The binder covers a surface of a Trm112 family protein from the TACK group where hydrophobic, mostly loop residues lie alongside acidic loop and helix residues. The binder is a nanobody (VHH), and both chains are numbered sequentially, without an antibody numbering scheme. All structures and effects on binding are computed, and none has been tested experimentally.

Target sequence: MKRNMVEILACPMDKHHPLELFECGSDGDKVLEGALYCTECSRFYPIIDEIPVMLPDELRDKEEEMEFLKKNRESLPEKVTGSASPWHL

Starting nanobody: QGQLVESGGGLVQPGGSLRLSCADAGDSRRRSPMAWYRQAPGKERELVARIGVYGTTKYADFVKGRFTISRDNAKSTLYLQMNSLKPEDTAMYYCAREELGFTITIYWGQGTRVTVSA

Folding the sequences together gives this model.
């Protein structure tokens, strides 16, 4: 995901904008791994292999995203890893 | 988009084993969830096993420990080890790559036939 894409993204659940961007791994202006966070509903959306996963909860894979959170625990804020929706560590 | 090519199907007796392979000729730098589906004649295509980007696995209830999904990222190859095969396992087996984003897009292989018969 190009970093400046955050300027046009909104939360798919409540349409809140802007989302907060947290980078776990980057290459130039590209975020390879990271998280988007909605301050209105406290949801996070993982960025995996440059792609933000912006799906409804019922289409998301909890076990995969728990592994994502474990992997990136030290690079992400507590509000994402410890308190965010739809799940946290 | 890459092309998924399945192999390893064939005719096997009940109780036998097969190992299915799926070569992903596409961009191996992008990791996606991958899965095996199957479709028996007159039935709907159904999930057999799924493996995630971080290595999590899910199996359909009918698998009951008999099948194991795995992949070799260095070879860009997905596997399904099938043991204790039953006549009910007779189907076309399809490799799938699930591309996630704002939607889910599934890319299918051509399939490999598995026949379990005496």

In the starting model, CDR2 meets the target's acidic helix: binder Tyr54 lies against target Ile48, Glu64, Glu67 and Phe68, while binder Lys58 pairs with nearby target Asp61. CDR3 covers target Leu9, Val53, Met54 and Leu55, and CDR1 reaches target Asp49 and Ile51. Each variant mutates the reference, meaning the best nanobody so far, and is compared with it.

## Variant 1: position 103

With glutamate in place of Thr103 in CDR3, predicted binding is essentially unchanged, and threonine stays. Either residue only grazes target Leu55. Elsewhere, binder Val53 gains contact with target Ile48 and binder Tyr54 a hydrogen bond to target Glu33, while binder Leu100 leaves target Val53.

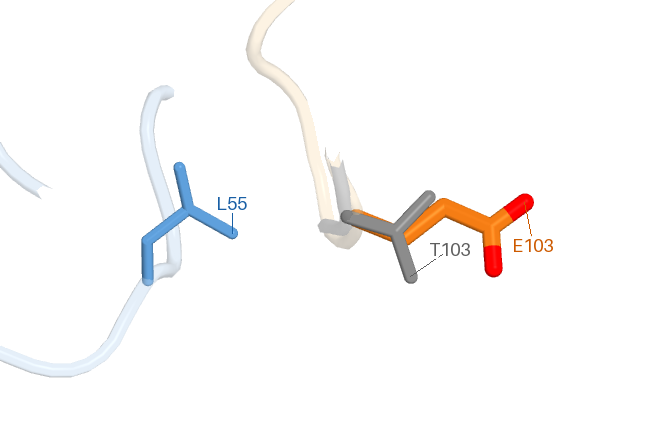
Glutamate in place of Thr103 near target Leu55, with the old side chain gray, the new one orange and target residues blue. These views use one predicted model apiece and draw its polar contacts as dashes; the text follows the consensus of the predictions, so the two can differ.

## Variant 2: position 57

Histidine in place of Thr57 in CDR2 sharply diminishes predicted binding and is dropped. Threonine makes only marginal contact with target Glu63, yet the variant cannot be placed reliably on the target. So small a contact does not explain the loss.

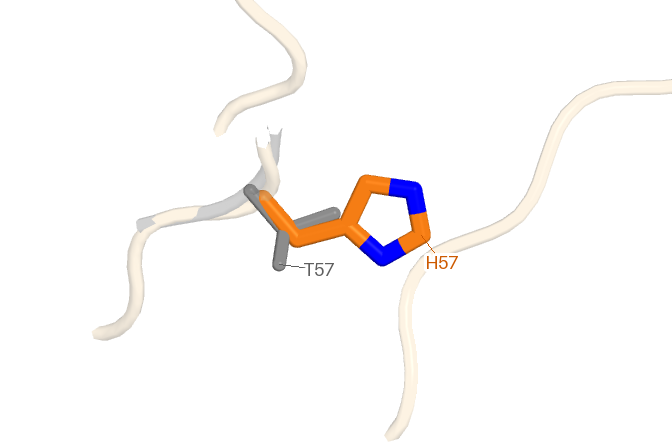
Histidine in place of Thr57, overlaid on the reference pose.

## Variant 3: position 30

With tyrosine in place of Arg30 in CDR1, the modelled interface deteriorates severely, so arginine stays. Arginine rests against target Ile51, whereas the variant has no dependable binding geometry. A positive side chain may suit this loop because target Asp49 and Glu50 are acidic.

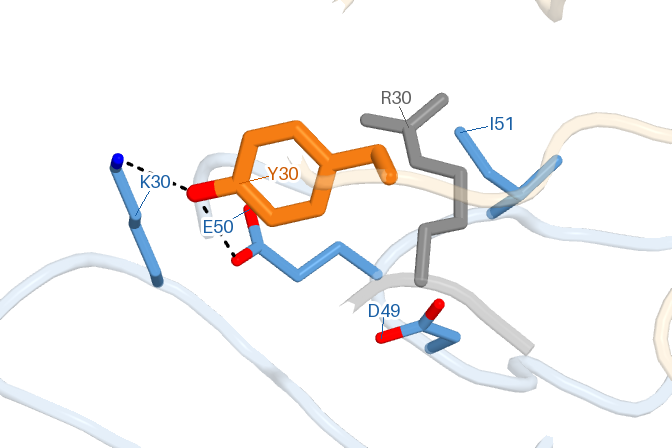
Tyrosine in place of Arg30, with target Lys30, Asp49, Glu50 and Ile51.

## Variant 4: position 99

Arginine in place of Glu99 in CDR3 boosts predicted binding, and this variant becomes the reference. Glutamate has no steady target contact; arginine brushes target Ile51, and binder Arg50 gains a salt bridge to target Asp61. Reversing a negative charge plausibly helps against an acidic surface, even with little direct contact.

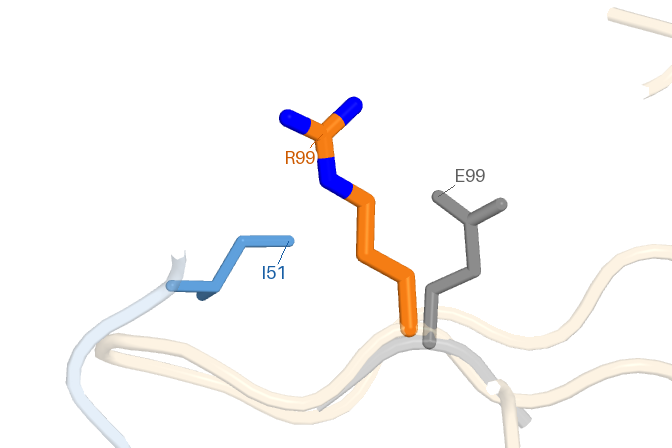
Arginine in place of Glu99, with target Ile51.

## Variant 5: position 53

Serine in place of Val53 in CDR2 improves the modelled interface and is carried forward. Both residues make a backbone hydrogen bond to target Glu64. The benefit may arise elsewhere: binder Arg30 now meets target Asp49, and binder Tyr54 hydrogen-bonds to target Glu33 and lies against target Lys71.

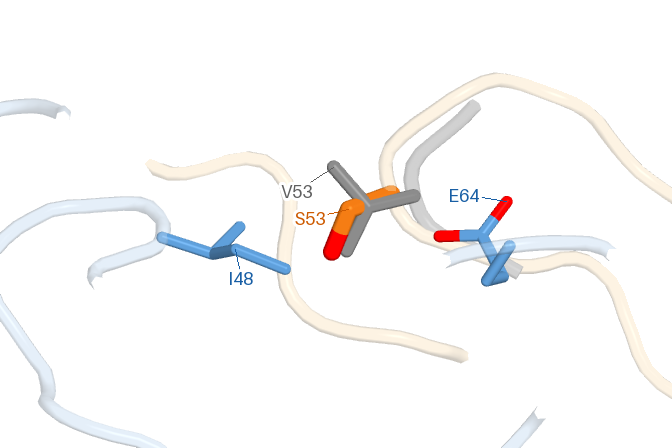
Serine in place of binder Val53, with target Ile48 and Glu64.

## Variant 6: position 103

Glutamate in place of Thr103, now on the updated reference, again leaves predicted binding about level and is not kept. Contact with target Leu55 remains slight, suggesting that this side chain contributes little.

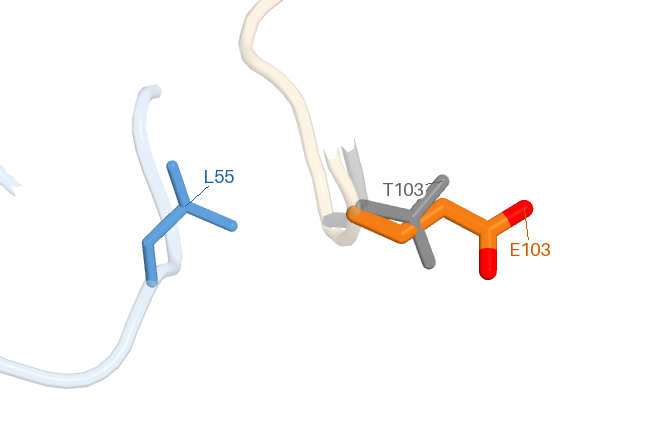
Glutamate in place of Thr103, beside target Leu55.

## Variant 7: positions 99 and 101

Glycine in place of Arg99, together with phenylalanine in place of Gly101, greatly diminishes predicted binding, and neither is kept. In the reference, Arg99 lies against target Ile51 and Gly101 forms a backbone-to-backbone hydrogen bond with target Met54. The variant has no reliable pose. Lost charge or a bulky ring obstructing the backbone approach could be responsible, but the mutations are not tested separately.

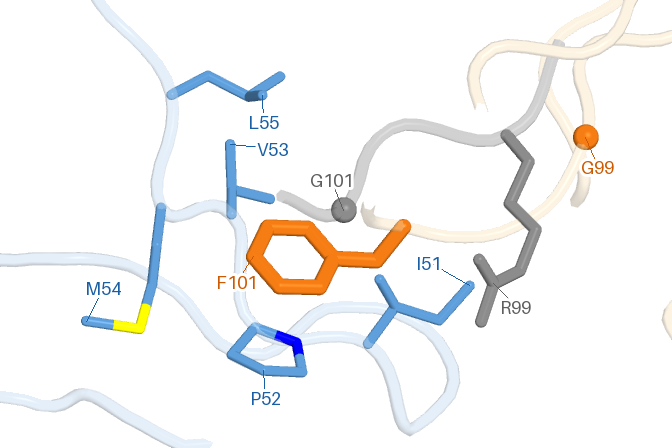
Glycine in place of Arg99 and phenylalanine in place of Gly101, with target Ile51 through Leu55.

## Variant 8: position 53

With asparagine in place of Ser53, the modelled interface deteriorates, and serine stays. Asparagine keeps the backbone hydrogen bond to target Glu64 and adds contact with target Ile48. Target Asp49 gains a salt bridge with binder Arg30 but loses its hydrogen bond to the backbone of binder Arg31. These mixed changes do not clearly explain the decline.

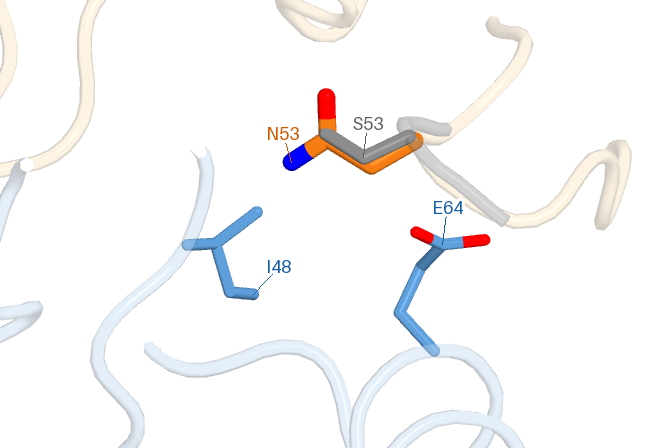
Asparagine in place of Ser53, with target Ile48 and Glu64.

## Variant 9: position 31

Tyrosine in place of Arg31 in CDR1 makes little difference to predicted binding and is not adopted. Packing against target Asp49 replaces a backbone hydrogen bond to it. Binder Arg30 loses its packing there, while binder Arg29 meets target Asp49 and Ile51 and hydrogen-bonds to the former's backbone. The loop appears to exchange contacts of similar worth.

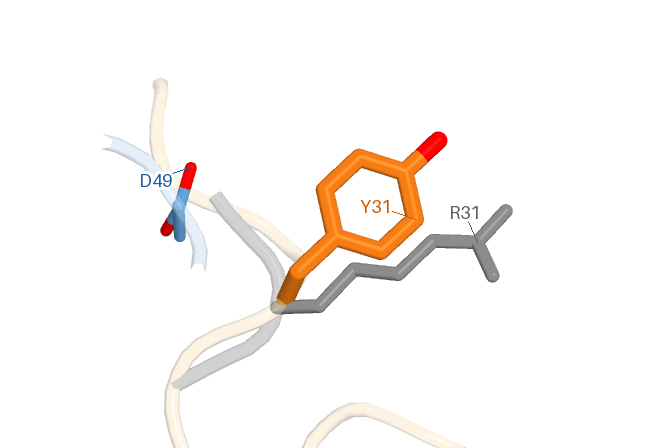
Tyrosine in place of Arg31, with target Asp49.

## Variant 10: position 56

Tyrosine in place of Thr56 in CDR2 diminishes predicted binding, so the reference stands. Threonine sits against target Glu63 and Glu64 and hydrogen-bonds to the latter through both backbone and side chain. Tyrosine retains only the Glu63 contact, although binder Tyr54 gains packing with target Glu33. The ring is probably too large to preserve the close fit.

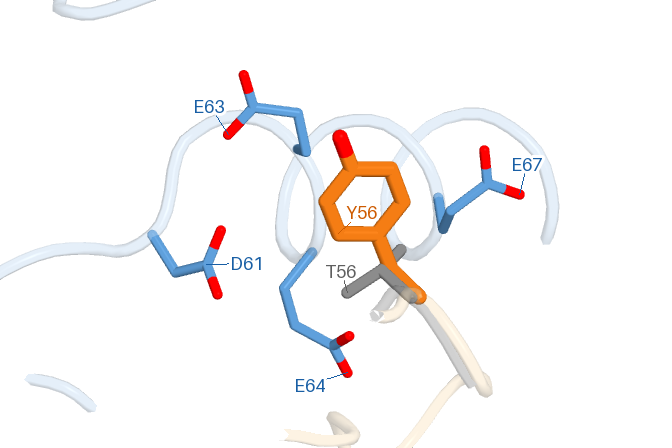
Tyrosine in place of Thr56, with target Asp61, Glu63, Glu64 and Glu67.

## Variant 11: positions 53 and 54

With arginine in place of both Ser53 and Tyr54, predicted binding diminishes steeply, and the pair is discarded. The original residues both bond to target Glu64 through their backbones, and tyrosine also contacts target Glu33, Ile48, Glu67, Phe68 and Lys71. No trustworthy pose emerges for the variant. Added positive charge apparently cannot replace this fit, though either mutation could be at fault.

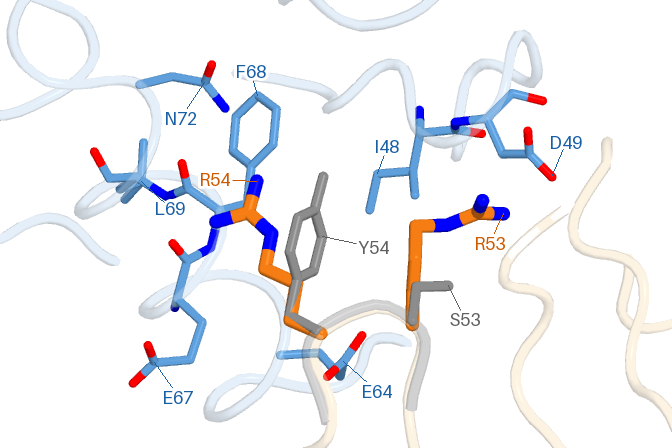
Arginine in place of Ser53 and Tyr54, overlaid on the reference pose, with target residues including Ile48, Glu64, Glu67 and Phe68.

## Variant 12: position 103

Glutamine in place of Thr103 leaves the modelled interface much as it is and is not retained. Like threonine and glutamate, it only skims target Leu55, consistent with a tolerant, peripheral position.

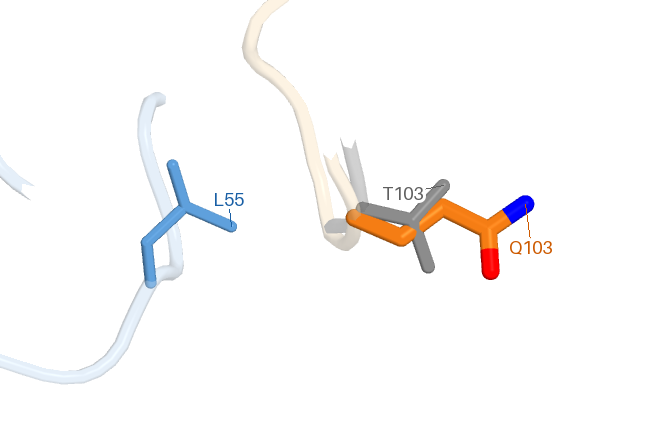
Glutamine in place of Thr103, with target Leu55.

## Variant 13: positions 53 and 56

With methionine in place of Ser53 and asparagine in place of Thr56, the modelled interface deteriorates greatly; both are dropped. Methionine keeps the backbone bond to target Glu64 and reaches target Ile48. Asparagine still touches target Glu63 and hydrogen-bonds to Glu64, but lacks threonine's packing and backbone bond there. Binder Tyr54 loses target Glu33, Ile48 and Lys71, suggesting that one or both mutations unseat its ring.

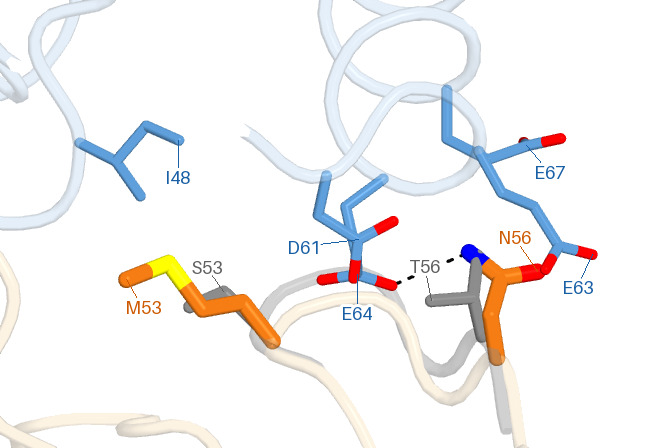
Methionine in place of Ser53 and asparagine in place of Thr56, with target Ile48, Asp61, Glu63, Glu64 and Glu67.

## Variant 14: position 55

Aspartate in place of Gly55 in CDR2 has no clear effect on predicted binding, and glycine stays. Both residues scarcely reach target Glu64, which may explain why a like charge is tolerated.

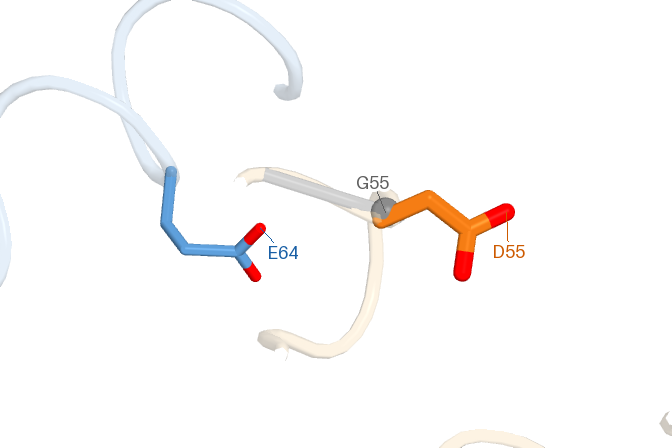
Aspartate in place of Gly55, with target Glu64.

## Variant 15: positions 53 and 103

Histidine in place of Ser53 and phenylalanine in place of Thr103 together boost predicted binding, and both enter the reference. Histidine keeps the backbone bond to target Glu64 and adds packing against target Ile48 and Asp49, while phenylalanine only grazes target Leu55. Binder Arg30 gains a salt bridge to target Glu50, although binder Arg31 loses its bond to target Asp49 and binder Tyr54 its contact with target Lys71. The contacts point toward histidine, but no variant isolates either mutation.

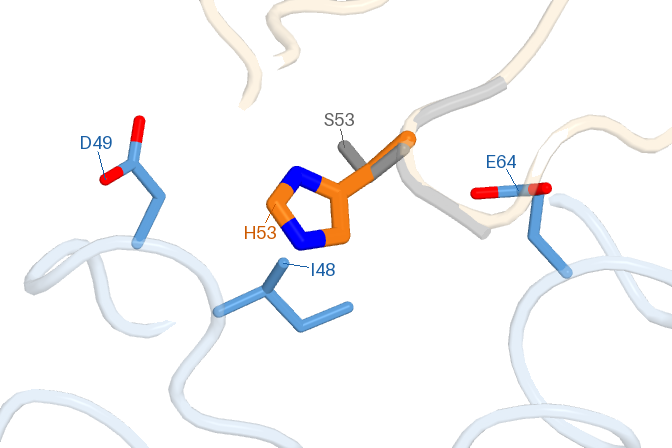
Histidine in place of Ser53, with target Ile48, Asp49 and Glu64.

## Variant 16: position 52

Lysine in place of Gly52 in CDR2 strongly diminishes predicted binding and is rejected. Glycine hardly contacts target Glu64, whereas lysine lies against it and forms a salt bridge with target Asp61. Binder Tyr54 regains target Lys71, but binder Lys58 loses its own bridge to Asp61, and backbone bonds from binder Thr56 to target Glu64 and binder Gly101 to target Met54 disappear. The added bulk seems to disturb both CDR2 and CDR3.

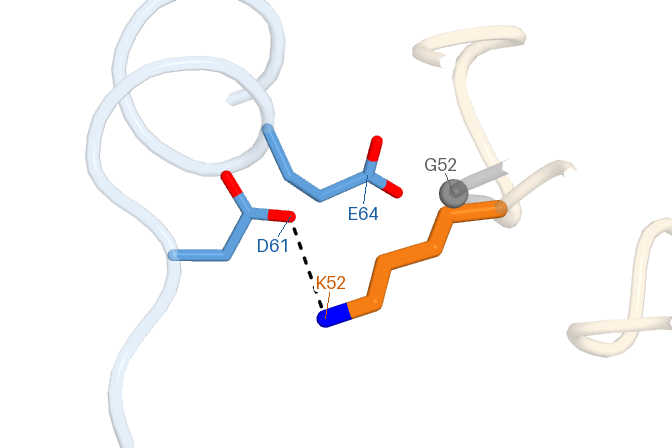
Lysine in place of Gly52, with target Asp61 and Glu64.

## Variant 17: position 53

With proline in place of His53, the modelled interface deteriorates sharply, so histidine stays. Proline contacts target Ile48 and Glu64 but has no amide hydrogen to donate, a likely cause of the decline. Backbone bonds to target Glu64 vanish at binder positions 53 and 56, as does the bridge from binder Arg30 to target Glu50. Contacts gained by binder Arg31 and Tyr54 do not compensate.

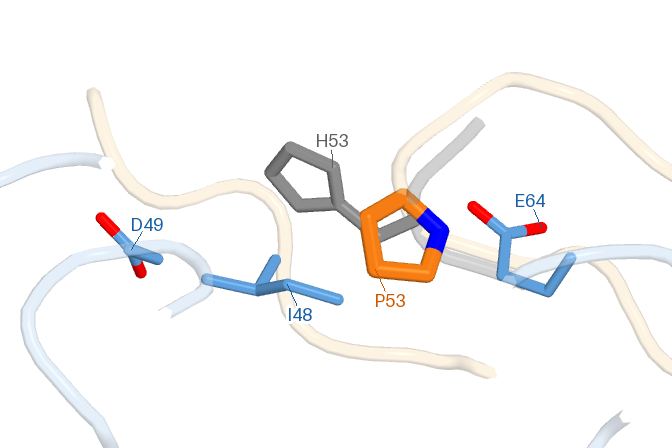
Proline in place of His53, with target Ile48, Asp49 and Glu64.

## Variant 18: position 56

Valine in place of Thr56 holds predicted binding roughly steady and is not carried forward. It loses the side-chain hydrogen bond to target Glu64 but preserves the backbone bond and the packing against target Glu63 and Glu64. A compact, branched shape therefore seems more important than the hydroxyl.

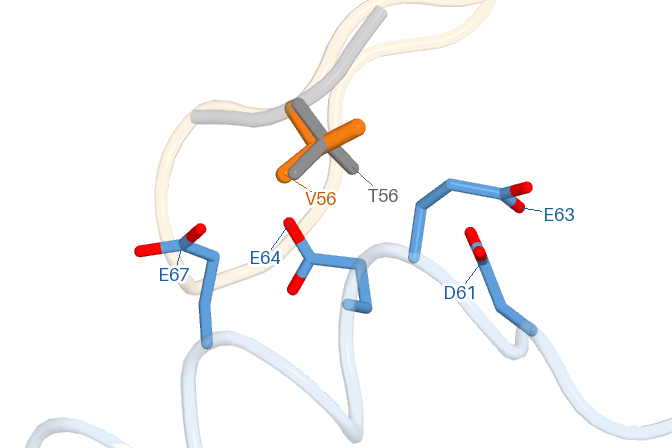
Valine in place of Thr56, with target Asp61, Glu63, Glu64 and Glu67.

## Variant 19: positions 102 and 104

Tyrosine in place of Phe102 and leucine in place of Ile104, both in CDR3, diminish predicted binding and are not kept. Phenylalanine contacts target Met5, Leu9 and Met54, whereas tyrosine retains only Met54. Isoleucine rests on target Leu55 and Leu59, whereas leucine merely brushes Leu55, which binder Leu100 now meets. A hydroxyl in a nonpolar patch, altered branching or both may loosen the fit.

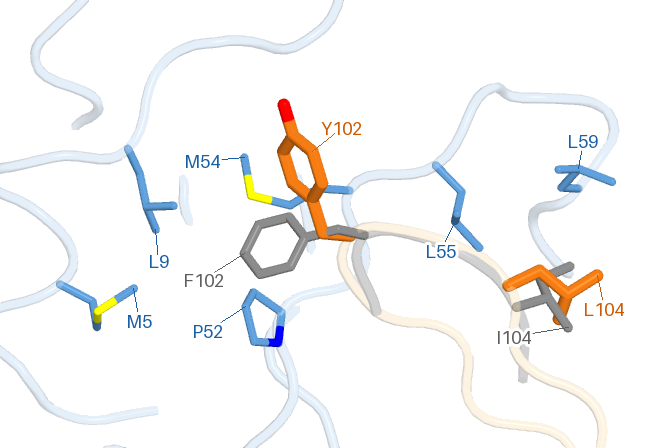
Tyrosine in place of Phe102 and leucine in place of Ile104, with target Met5, Leu9, Pro52, Met54, Leu55 and Leu59.

## The resulting design

Variant 15 is the best overall, with predicted binding far better than at the start. It carries histidine in place of Val53, arginine in place of Glu99 and phenylalanine in place of Thr103.

Final nanobody: QGQLVESGGGLVQPGGSLRLSCADAGDSRRRSPMAWYRQAPGKERELVARIGHYGTTKYADFVKGRFTISRDNAKSTLYLQMNSLKPEDTAMYYCARERLGFFITIYWGQGTRVTVSA

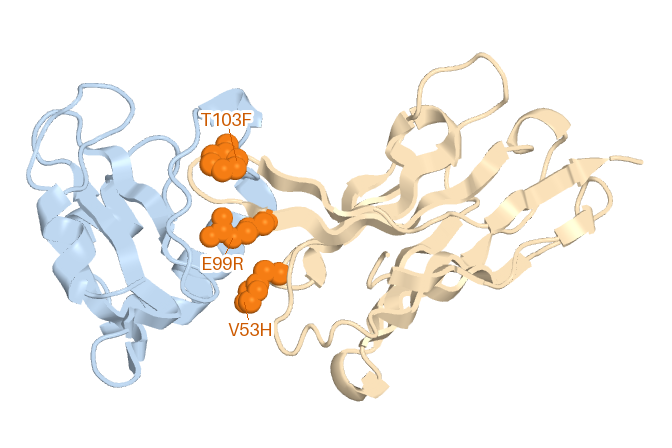
The final complex, with the target pale blue, the binder pale orange and side chains that differ from the start as orange spheres.

The predictions favor a CDR2 whose backbone hydrogen-bonds to target Glu64 from positions 53, 54 and 56. That arrangement goes with glycine at 52, a broadly packed tyrosine at 54 and compact threonine or valine at 56. Binder position 53 follows no simple size rule: serine outperforms valine and asparagine, and histidine does best when accompanied by Phe103.

In CDR3, the models favor keeping Gly101 against the backbone of target Met54, with nonpolar Phe102 and Ile104 covering the hydrophobic patch. Positive side chains at binder positions 30, 58 and 99 appear to suit the acidic surroundings, while positions 31, 55 and 103 tolerate the substitutions tried.

The predictions argue against tyrosine at 30 or 56, lysine at 52, proline at 53 and histidine at 57. Evidence against replacing binder Tyr54, Gly101, Phe102 or Ile104 comes only from paired mutations. Overall, added bulk or positive charge is disfavored where it costs the backbone hydrogen bonds to target Glu64 and Met54.